Q: The target is a metal-binding protein from Methanobrevibacter: MDNIDKVWDKLLKITNNLENMEAKIINIGTVETGMWTLLKCKYGCSNYGKSLGCPPYTPTADEMEKVLRCYDVGILLRTKDDMGTINKVVVDLEYFALDIEFFKAFALGAGRCKICERCNLSQCIHPKLHRPSMEACGIDVQTTAKNNGYNQMIGVENGEKFYYDYGLLLID

The starting binder is a nanobody: QVQLVESGGGLVQVGGSLRLSCVVSGSSFRLGFIGWYRQAPGKRREMVADISGSGDTNYAGSVKGRFTISRDNAKKTSYLQMNNVKPEDTGVYYCRLNYSDFYWGQGTQVTVSS

Folding the sequences together gives this model.
């Protein structure tokens, strides 16, 4: 069994009771970056400059593009309006991938870090748990999702609109 | 262990219609995309359509407007409705959950006759 397939099997196990979780094995070449994402963080988010998981402490879009060129395959995850579940699943999956010798595996989550009340900007005191979001690293999440067949940014359930939250495991 | 079983193939006249079914057994059906692929003799296998757990659909340009993919999550089944079929639609049709790990089954033959 291919080791990528083992990562997928692990994902199946840890999401067995998560009815809203969806995922796809993707070519990392489909992941798009855009410097415009900085504008949304800098002027649209109250956490700019206040967390190591937010700009300016995270990679820029240009830096992230260089990082992405080190990878060929990953898993794109999404769920209905649940950043916490995305973040837990993608981090758990990173540790599993590392255990089976994907030594470059790295998780990108959704939303801002909420581990500490105040972030220690000199050095993260939870480096094994904290992961930046895709957006905070300059990834154009909507275009990346569309490139991989997720055509709808907004879903509807019981007449109510919701946004999908996305995570990405960079594998190899 | 996950298994996929295709059915509903056969002989169909140009301009006609045919409905393929793919029944999935095993673990979660909703997690990944389910897709239909086809292979004509001597050619590479090509994607025809796929659908996400929440219903996002994608089609190859050659079948867009003529084929419709759907899924029934309660029955763990995907359907490919083929309308206005053309000779170039002839081939073996396979269904698949995600790109890795699922062995390609026997498929179901579709033959379009003039």
């Amino acid at each position: 069994m291919d080791n990528i397939d083992k990562v997928w099997d692990k994902l199946l196990k840890i999401t067995n009771n998560l009815e809203n979780m969806e995922a796809k094995i993707i070519n990392i070449g489909t992941v798009e970056t855009g410097m415009w994402t900085l504008l949304k963080c800098k002027y649209g988010c109250s956490n700019y400059g206040k967390s190591l998981g937010c700009p300016p402490y995270t990679p820029t879009a240009d830096e992230m593009e260089k990082v992405l060129r080190c990878y060929d395959v990953g898993i794109l995850l999404r769920t209905k309006d649940d950043m916490g579940t995305i973040n837990k699943v993608v981090v758990d999956l990173e540790y599993f991938a590392l255990d089976i010798e994907f030594f470059k595996a790295f998780a990108l989550g959704a939303g801002r870090c909420k581990i500490c009340e105040r972030c220690n900007l000199s050095q993260c005191i939870h480096p094994k748990l904290h992961r930046p979001s895709m957006e905070a690293c300059g990834i154009d999440v909507q275009t990346t999702a569309k490139n991989n067949g997720y055509n709808q940014m907004i879903g509807v359930e019981n007449g109510e609109k919701f946004y999908y939250d996305y995570g990405l495991l960079l594998i190899d | 262990q996950v298994q996929l079983v295709e059915s509903g193939g056969g002989l169909v006249q140009v301009g006609g219609s045919l409905r393929l079914s793919c029944v999935v057994s095993g673990s979660s059906f909703r997690l990944g995309f389910i897709g239909w692929y086809r292979q004509a003799p001597g050619k590479r296998r090509e994607m025809v359509a796929d659908i996400s757990g929440s219903g996002d659909t994608n089609y190859a340009g050659s079948v867009k407007g003529r084929f419709t993919i759907s899924r029934d999550n309660a029955k763990k089944t995907s359907y490919l409705q083929m309308n206005n079929v053309k000779p170039e639609d002839t081939g073996v049709y396979y269904c698949r959950l995600n790109y890795s790990d699922f062995y390609w089954g026997q498929g179901t033959q579709v033959t379009v006759s003039s």

Where do they meet?

A: Every structure and binding outcome here is computed rather than measured. With each chain numbered sequentially, binder Leu31 in CDR1 nestles among target Trp8, Leu11, Leu12 and Met21, while binder Phe33 rests on target Lys24, Gly149 and Tyr150. CDR2 meets target Glu22, Arg78 and the Gly149 to Gln152 loop. CDR3 lies by the target helix carrying Asp5 and Trp8.

Q: Will the target be bound less tightly after mutating binder Leu31 to Ile and Ser100 to Ile?

A: No, about equally tightly, by prediction. Ile31 loses target Trp8 but keeps most of the packing and the backbone hydrogen bond with target Ala23. Ile100 gives up a hydrogen bond to target Asp5. The starting design remains the current lead.

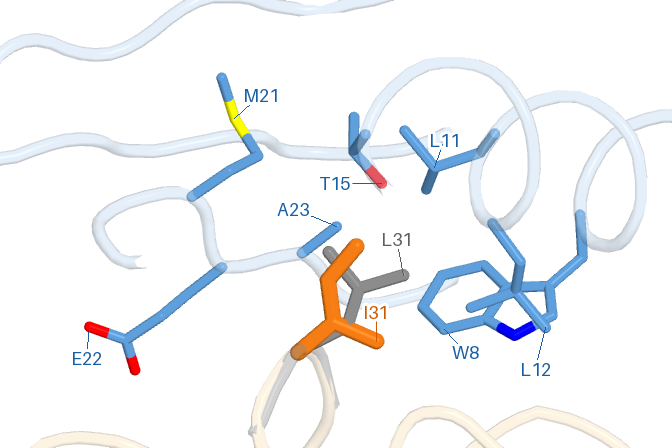
Leu31 to Ile, with the old side chain gray, the new one orange, and target residues including Trp8, Leu12 and Met21 blue. Only one of the repeated predictions is pictured each time, with dashes for its possible hydrogen bonds; the text goes by what most predictions agree on, which may be fewer bonds.

Q: With Ser54 to Val and Ser100 to Ala, would the complex be more or less stable?

A: Far less stable in the prediction, with no reliable placement. Both mutations remove hydroxyls, so losing the hydrogen bonds to target Glu22 and Asp5 may be responsible.

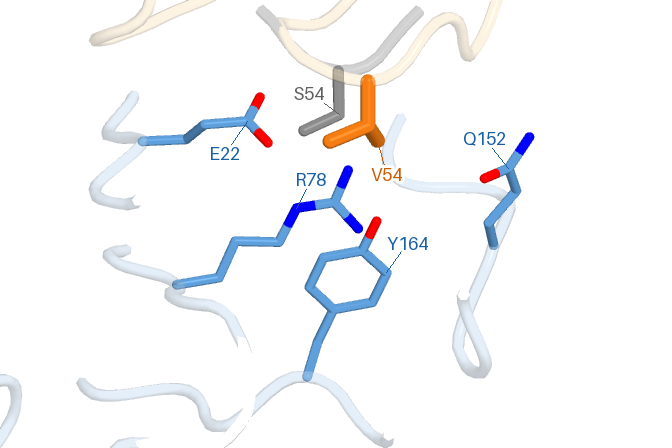
Ser54 to Val beside target Glu22, Arg78, Gln152 and Tyr164.

Q: Claim: Leu31 to Trp with Ser52 to Thr makes a better binder. Agree or disagree?

A: Disagree; predicted binding is far worse, and the pose is uncertain. Tryptophan may overfill leucine's hydrophobic niche, or threonine's extra methyl may crowd target Tyr150.

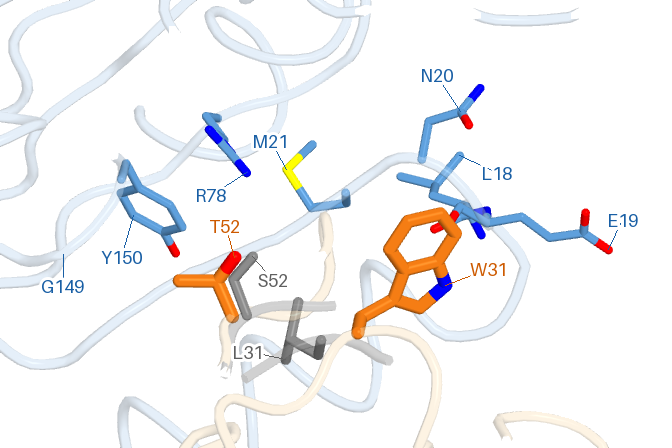
Leu31 to Trp and Ser52 to Thr, laid onto the earlier pose near target Met21, Arg78 and Tyr150.

Q: Will Asn58 to Asp loosen the hold on the target?

A: Yes, the predicted hold is far looser, with no dependable pose. Binder Asn58 hydrogen-bonds to target Asn151 and the backbone of target Gly149. Aspartate is similar in size but charged and unable to donate a hydrogen bond, which probably spoils that pairing.

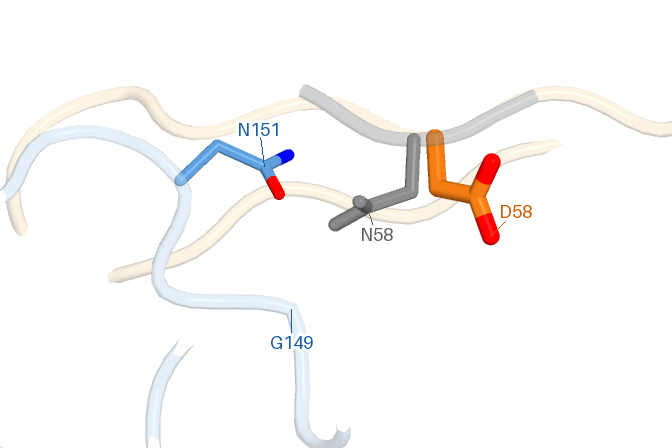
Asn58 to Asp beside target Gly149 and Asn151.

Q: Would Tyr99 to Gln make the complex more or less stable?

A: More stable, as modelled. The tyrosine has no steady target contact, whereas glutamine lies against target Lys24, perhaps because a slim, flexible polar chain fits there more easily. This mutant becomes the current lead.

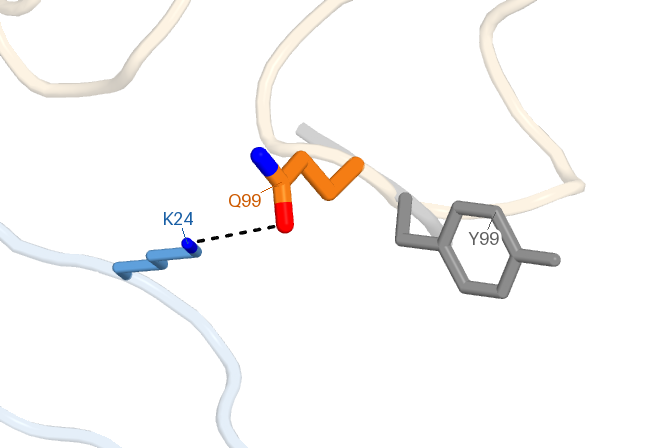
Tyr99 to Gln beside target Lys24.

Q: Suppose I claim that Phe33 to Tyr with Thr57 to Tyr binds better. Do you agree?

A: No, it is predicted to bind far worse, and its position is unresolved. An added hydroxyl at 33 may not fit against target Gly149 and Tyr150. Alternatively, a large ring at 57 could disturb the backbone hydrogen bond to target Asn151.

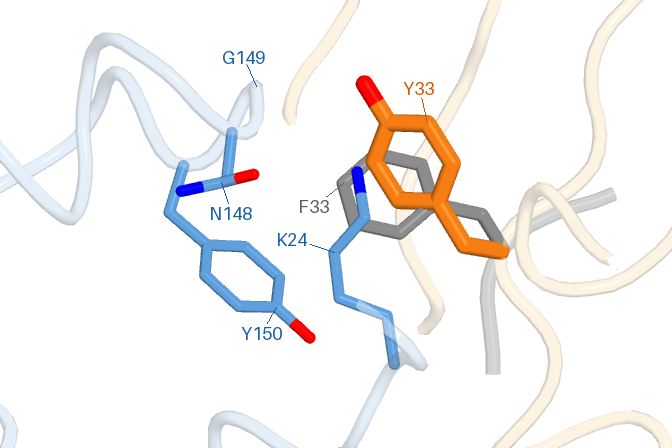
Phe33 to Tyr beside target Lys24, Asn148, Gly149 and Tyr150.

Q: Will the target be held less tightly after Gly32 to Ser?

A: No, computed binding is about the same. Either residue only grazes target Trp8 and Ala23, and the current lead stands.

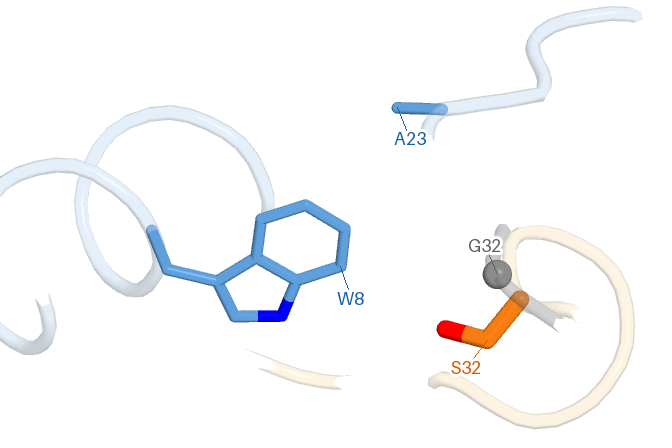
Gly32 to Ser beside target Trp8 and Ala23.

Q: If Ser28 to Gly and Asp101 to Arg go in, does stability rise or fall?

A: Predicted stability rises. Asp101 has no lasting contact, but Arg101 forms a salt bridge with target Asp5, and binder Ser100 now settles against target Ile4, Asp5 and Trp8. Position 28 only brushes target Leu12 either way. Charge pairing is a plausible explanation, though neither mutation is tested alone. Both enter the current lead.

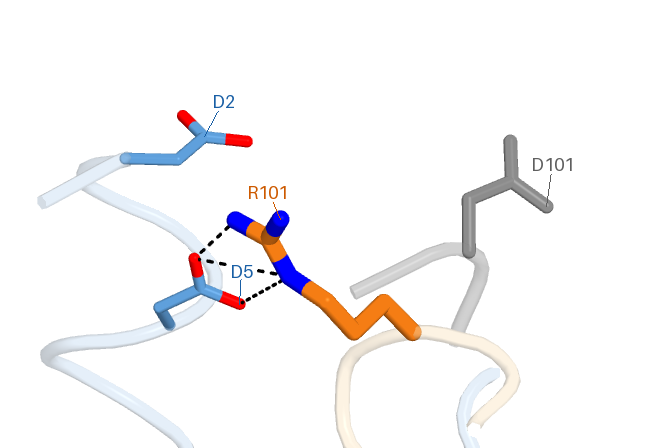
Asp101 to Arg beside target Asp2 and Asp5.

Q: Claim: Gly53 to Pro with Asp56 to Leu improves on the current lead. Agree?

A: Disagree; modelled binding is far worse, without a trustworthy pose. Proline may distort the backbone that hydrogen-bonds to target Glu22. Leucine cannot reproduce aspartate's salt bridge with target Arg78 or its hydrogen bonds to the target backbone at Asn151 and Gln152.

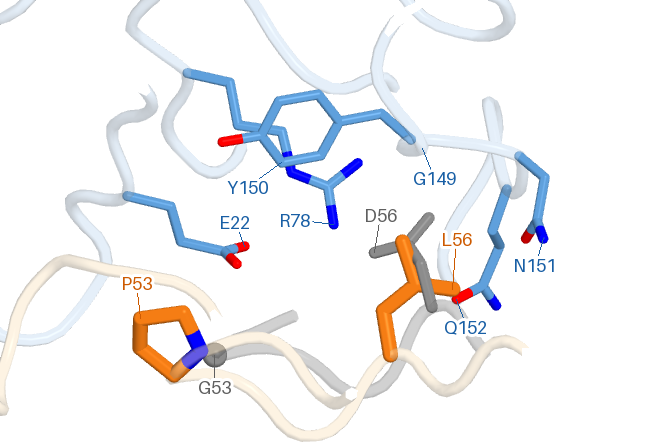
Gly53 to Pro and Asp56 to Leu near target Glu22, Arg78 and Gln152.

Q: Will binding be weaker after Leu31 to Ile and Phe33 to Leu?

A: Yes, far weaker by prediction, and no clear docking emerges. Since Ile31 is tolerated in an earlier mutant, suspicion falls on losing the ring against target Lys24, Gly149 and Tyr150.

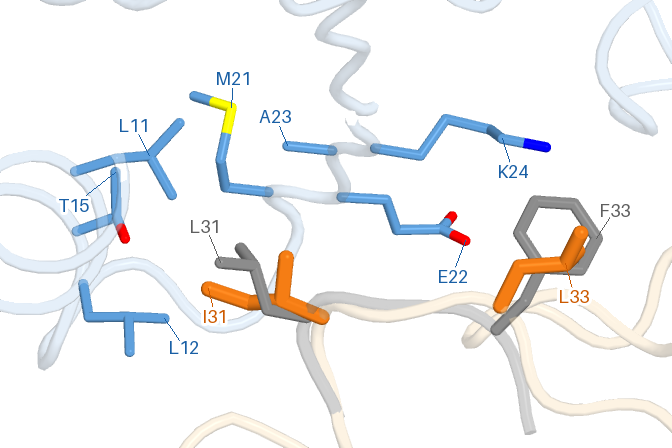
Leu31 to Ile and Phe33 to Leu near target Leu12, Met21 and Lys24.

Q: With Asp56 to Glu, is the complex more or less stable?

A: Less stable, as computed. Glutamate keeps the salt bridge with target Arg78, and binder Ser54 gains hydrogen bonds to target Arg78 and Tyr164. However, binder Thr57 loses its backbone bond to target Asn151, suggesting that the longer side chain shifts the loop.

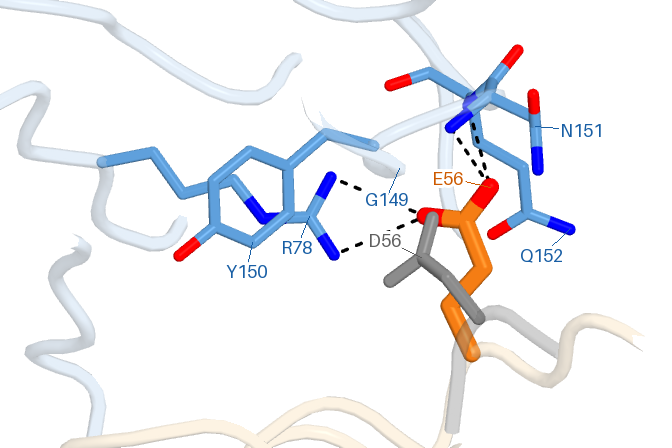
Asp56 to Glu beside target Arg78, Tyr150, Asn151 and Gln152.

Q: Agree or disagree: Leu31 to Lys with Phe33 to Arg gives a better binder?

A: Disagree; it is expected to bind far worse, and cannot be placed with confidence. Lysine would bring charge into a hydrophobic patch, and arginine would sit by the positive target Lys24. Either could be costly.

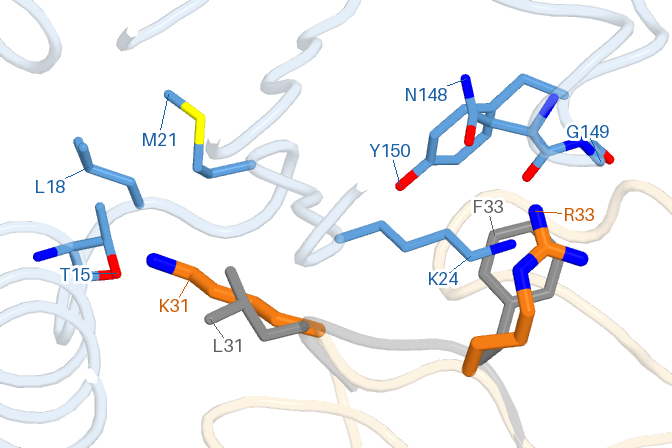
Leu31 to Lys and Phe33 to Arg, laid onto the earlier pose near target Met21, Lys24 and Tyr150.

Q: Will the target be bound less tightly after Gly32 to Ser and Asn98 to Asp?

A: No, more tightly, in the prediction. Both positions merely skim the target before and after, so the contacts do not explain it. Ser32 alone is neutral on an earlier lead, which hints at Asp98 or the combination. The current lead takes both.

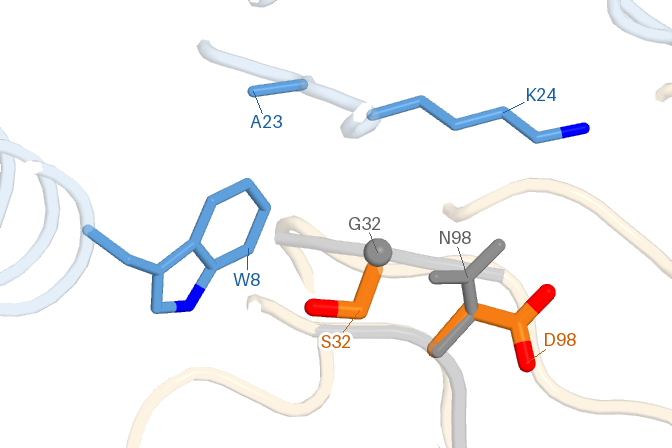
Gly32 to Ser and Asn98 to Asp near target Trp8, Ala23 and Lys24.

Q: Would Gln99 to Pro leave the complex more or less stable?

A: Less stable, as modelled. In the current lead, Gln99 rests on target Trp8. Proline keeps that contact and adds target Ile25, but binder Ser100 loses its packing with target Ile4 and its hydrogen bond to target Asp5. Binder Ser54 also leaves target Tyr164. Proline's rigidity may reshape CDR3.

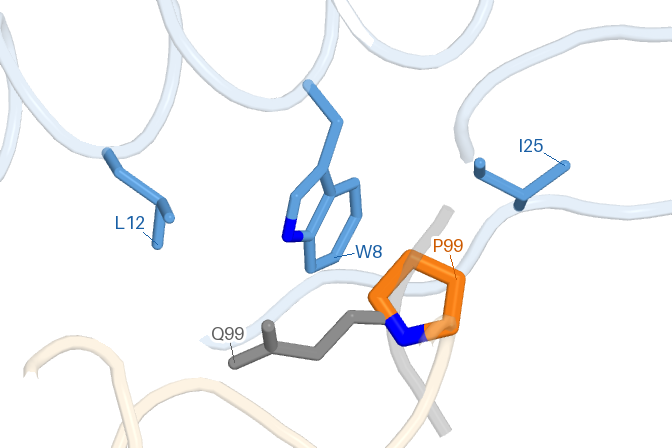
Gln99 to Pro beside target Trp8, Leu12 and Ile25.

Q: Claim: Phe33 to Leu alone makes a better binder. Agree or disagree?

A: Disagree; predicted binding is far worse. Leucine loses target Tyr150 and scarcely reaches target Lys24, Asn148 and Gly149. A new salt bridge between binder Asp98 and target Lys24 does not compensate, so the broad, flat ring appears important.

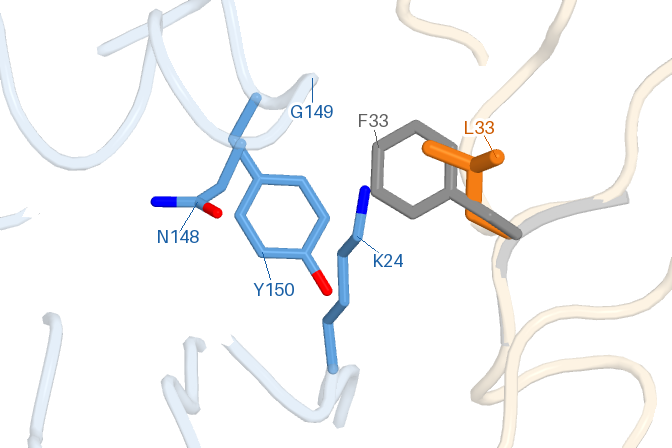
Phe33 to Leu beside target Lys24, Asn148, Gly149 and Tyr150.

Q: Will Ser52 to Asp weaken the grip?

A: Yes, the computed grip is far weaker, with no settled pose. Binder Ser52 lies on target Tyr150 and, in the current lead, hydrogen-bonds to target Arg78. Despite that arginine, another acid may be repelled by target Glu22 and binder Asp56.

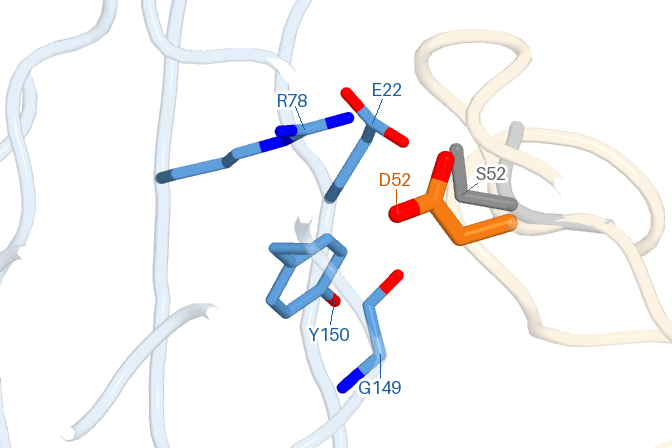
Ser52 to Asp, laid onto the earlier pose near target Glu22, Arg78 and Tyr150.

Q: With Ser52 to Ala and Asp56 to Arg, is the complex more or less stable?

A: Far less stable by prediction, and its arrangement is doubtful. Both original side chains engage target Arg78. Alanine removes the hydroxyl, and arginine probably turns attraction into repulsion.

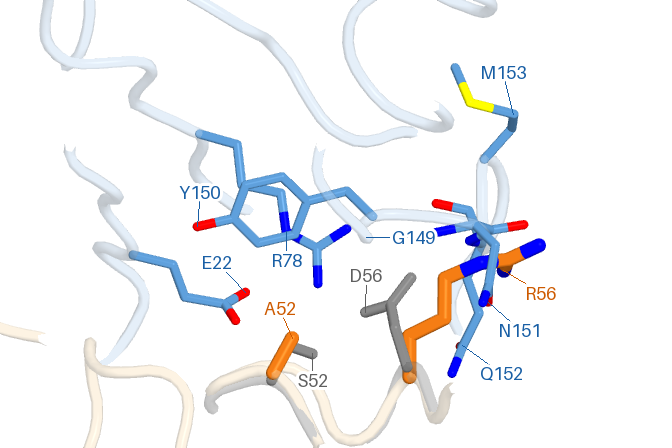
Ser52 to Ala and Asp56 to Arg, laid onto the earlier pose near target Glu22, Arg78 and Tyr150.

Q: Would you agree or disagree that Asp56 to Glu with Arg101 to Pro binds better?

A: Disagree; it is predicted to bind worse. Pro101 still touches target Asp5 but loses the salt bridge. Glu56 keeps its bridge to target Arg78, yet binder Thr57 again loses its bond to target Asn151, and binder Ser54 replaces Ser52 in bonding to that arginine. Both mutations may contribute, and neither is kept.

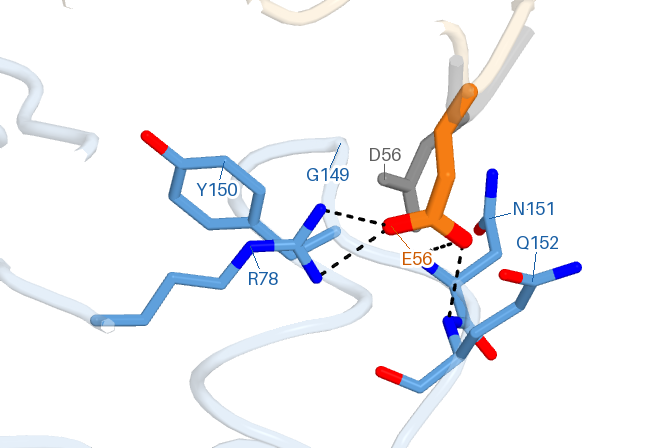
Asp56 to Glu near target Arg78, Tyr150, Asn151 and Gln152.

Q: Which design comes out best overall?

A: The one carrying Ser28 to Gly, Gly32 to Ser, Asn98 to Asp, Tyr99 to Gln and Asp101 to Arg. It is predicted to bind far better than the start, with a confidently modelled interface.

Its sequence is: QVQLVESGGGLVQVGGSLRLSCVVSGSGFRLSFIGWYRQAPGKRREMVADISGSGDTNYAGSVKGRFTISRDNAKKTSYLQMNNVKPEDTGVYYCRLDQSRFYWGQGTQVTVSS

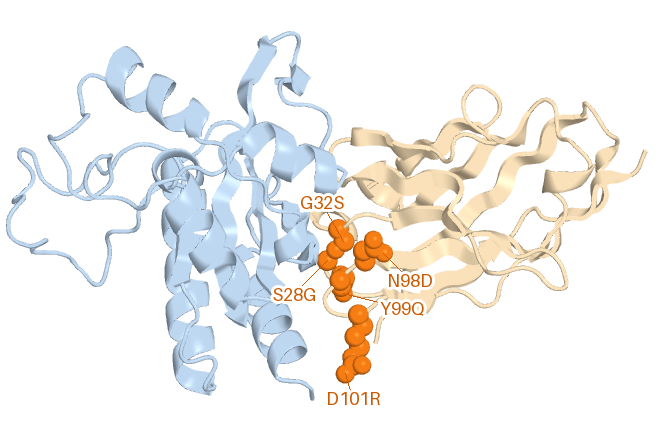
The final complex, with the target pale blue, the binder pale orange, and side chains that differ from the start as orange spheres.

Q: What does this target want from a binder?

A: In CDR1, the predictions favor a medium-sized hydrophobic side chain at 31, against target Leu11, Leu12 and Met21, and phenylalanine at 33, against target Lys24 and Tyr150. In CDR2 they favor compact polar residues: Ser52 and Asp56 for target Arg78, Gly53 and Ser54 for target Glu22, and Asn58 for target Gly149 and Asn151.

Every predicted gain includes a CDR3 mutation. The favored loop has Asp98, Gln99 on target Trp8, and Ser100 and a positive Arg101 at target Asp5.

The predictions argue against leucine at 33, aspartate at 52 or 58, a longer acid at 56, and proline at 99. On the weaker evidence of paired mutations, they also discourage bulk or charge at 31 and removing the acid at 56.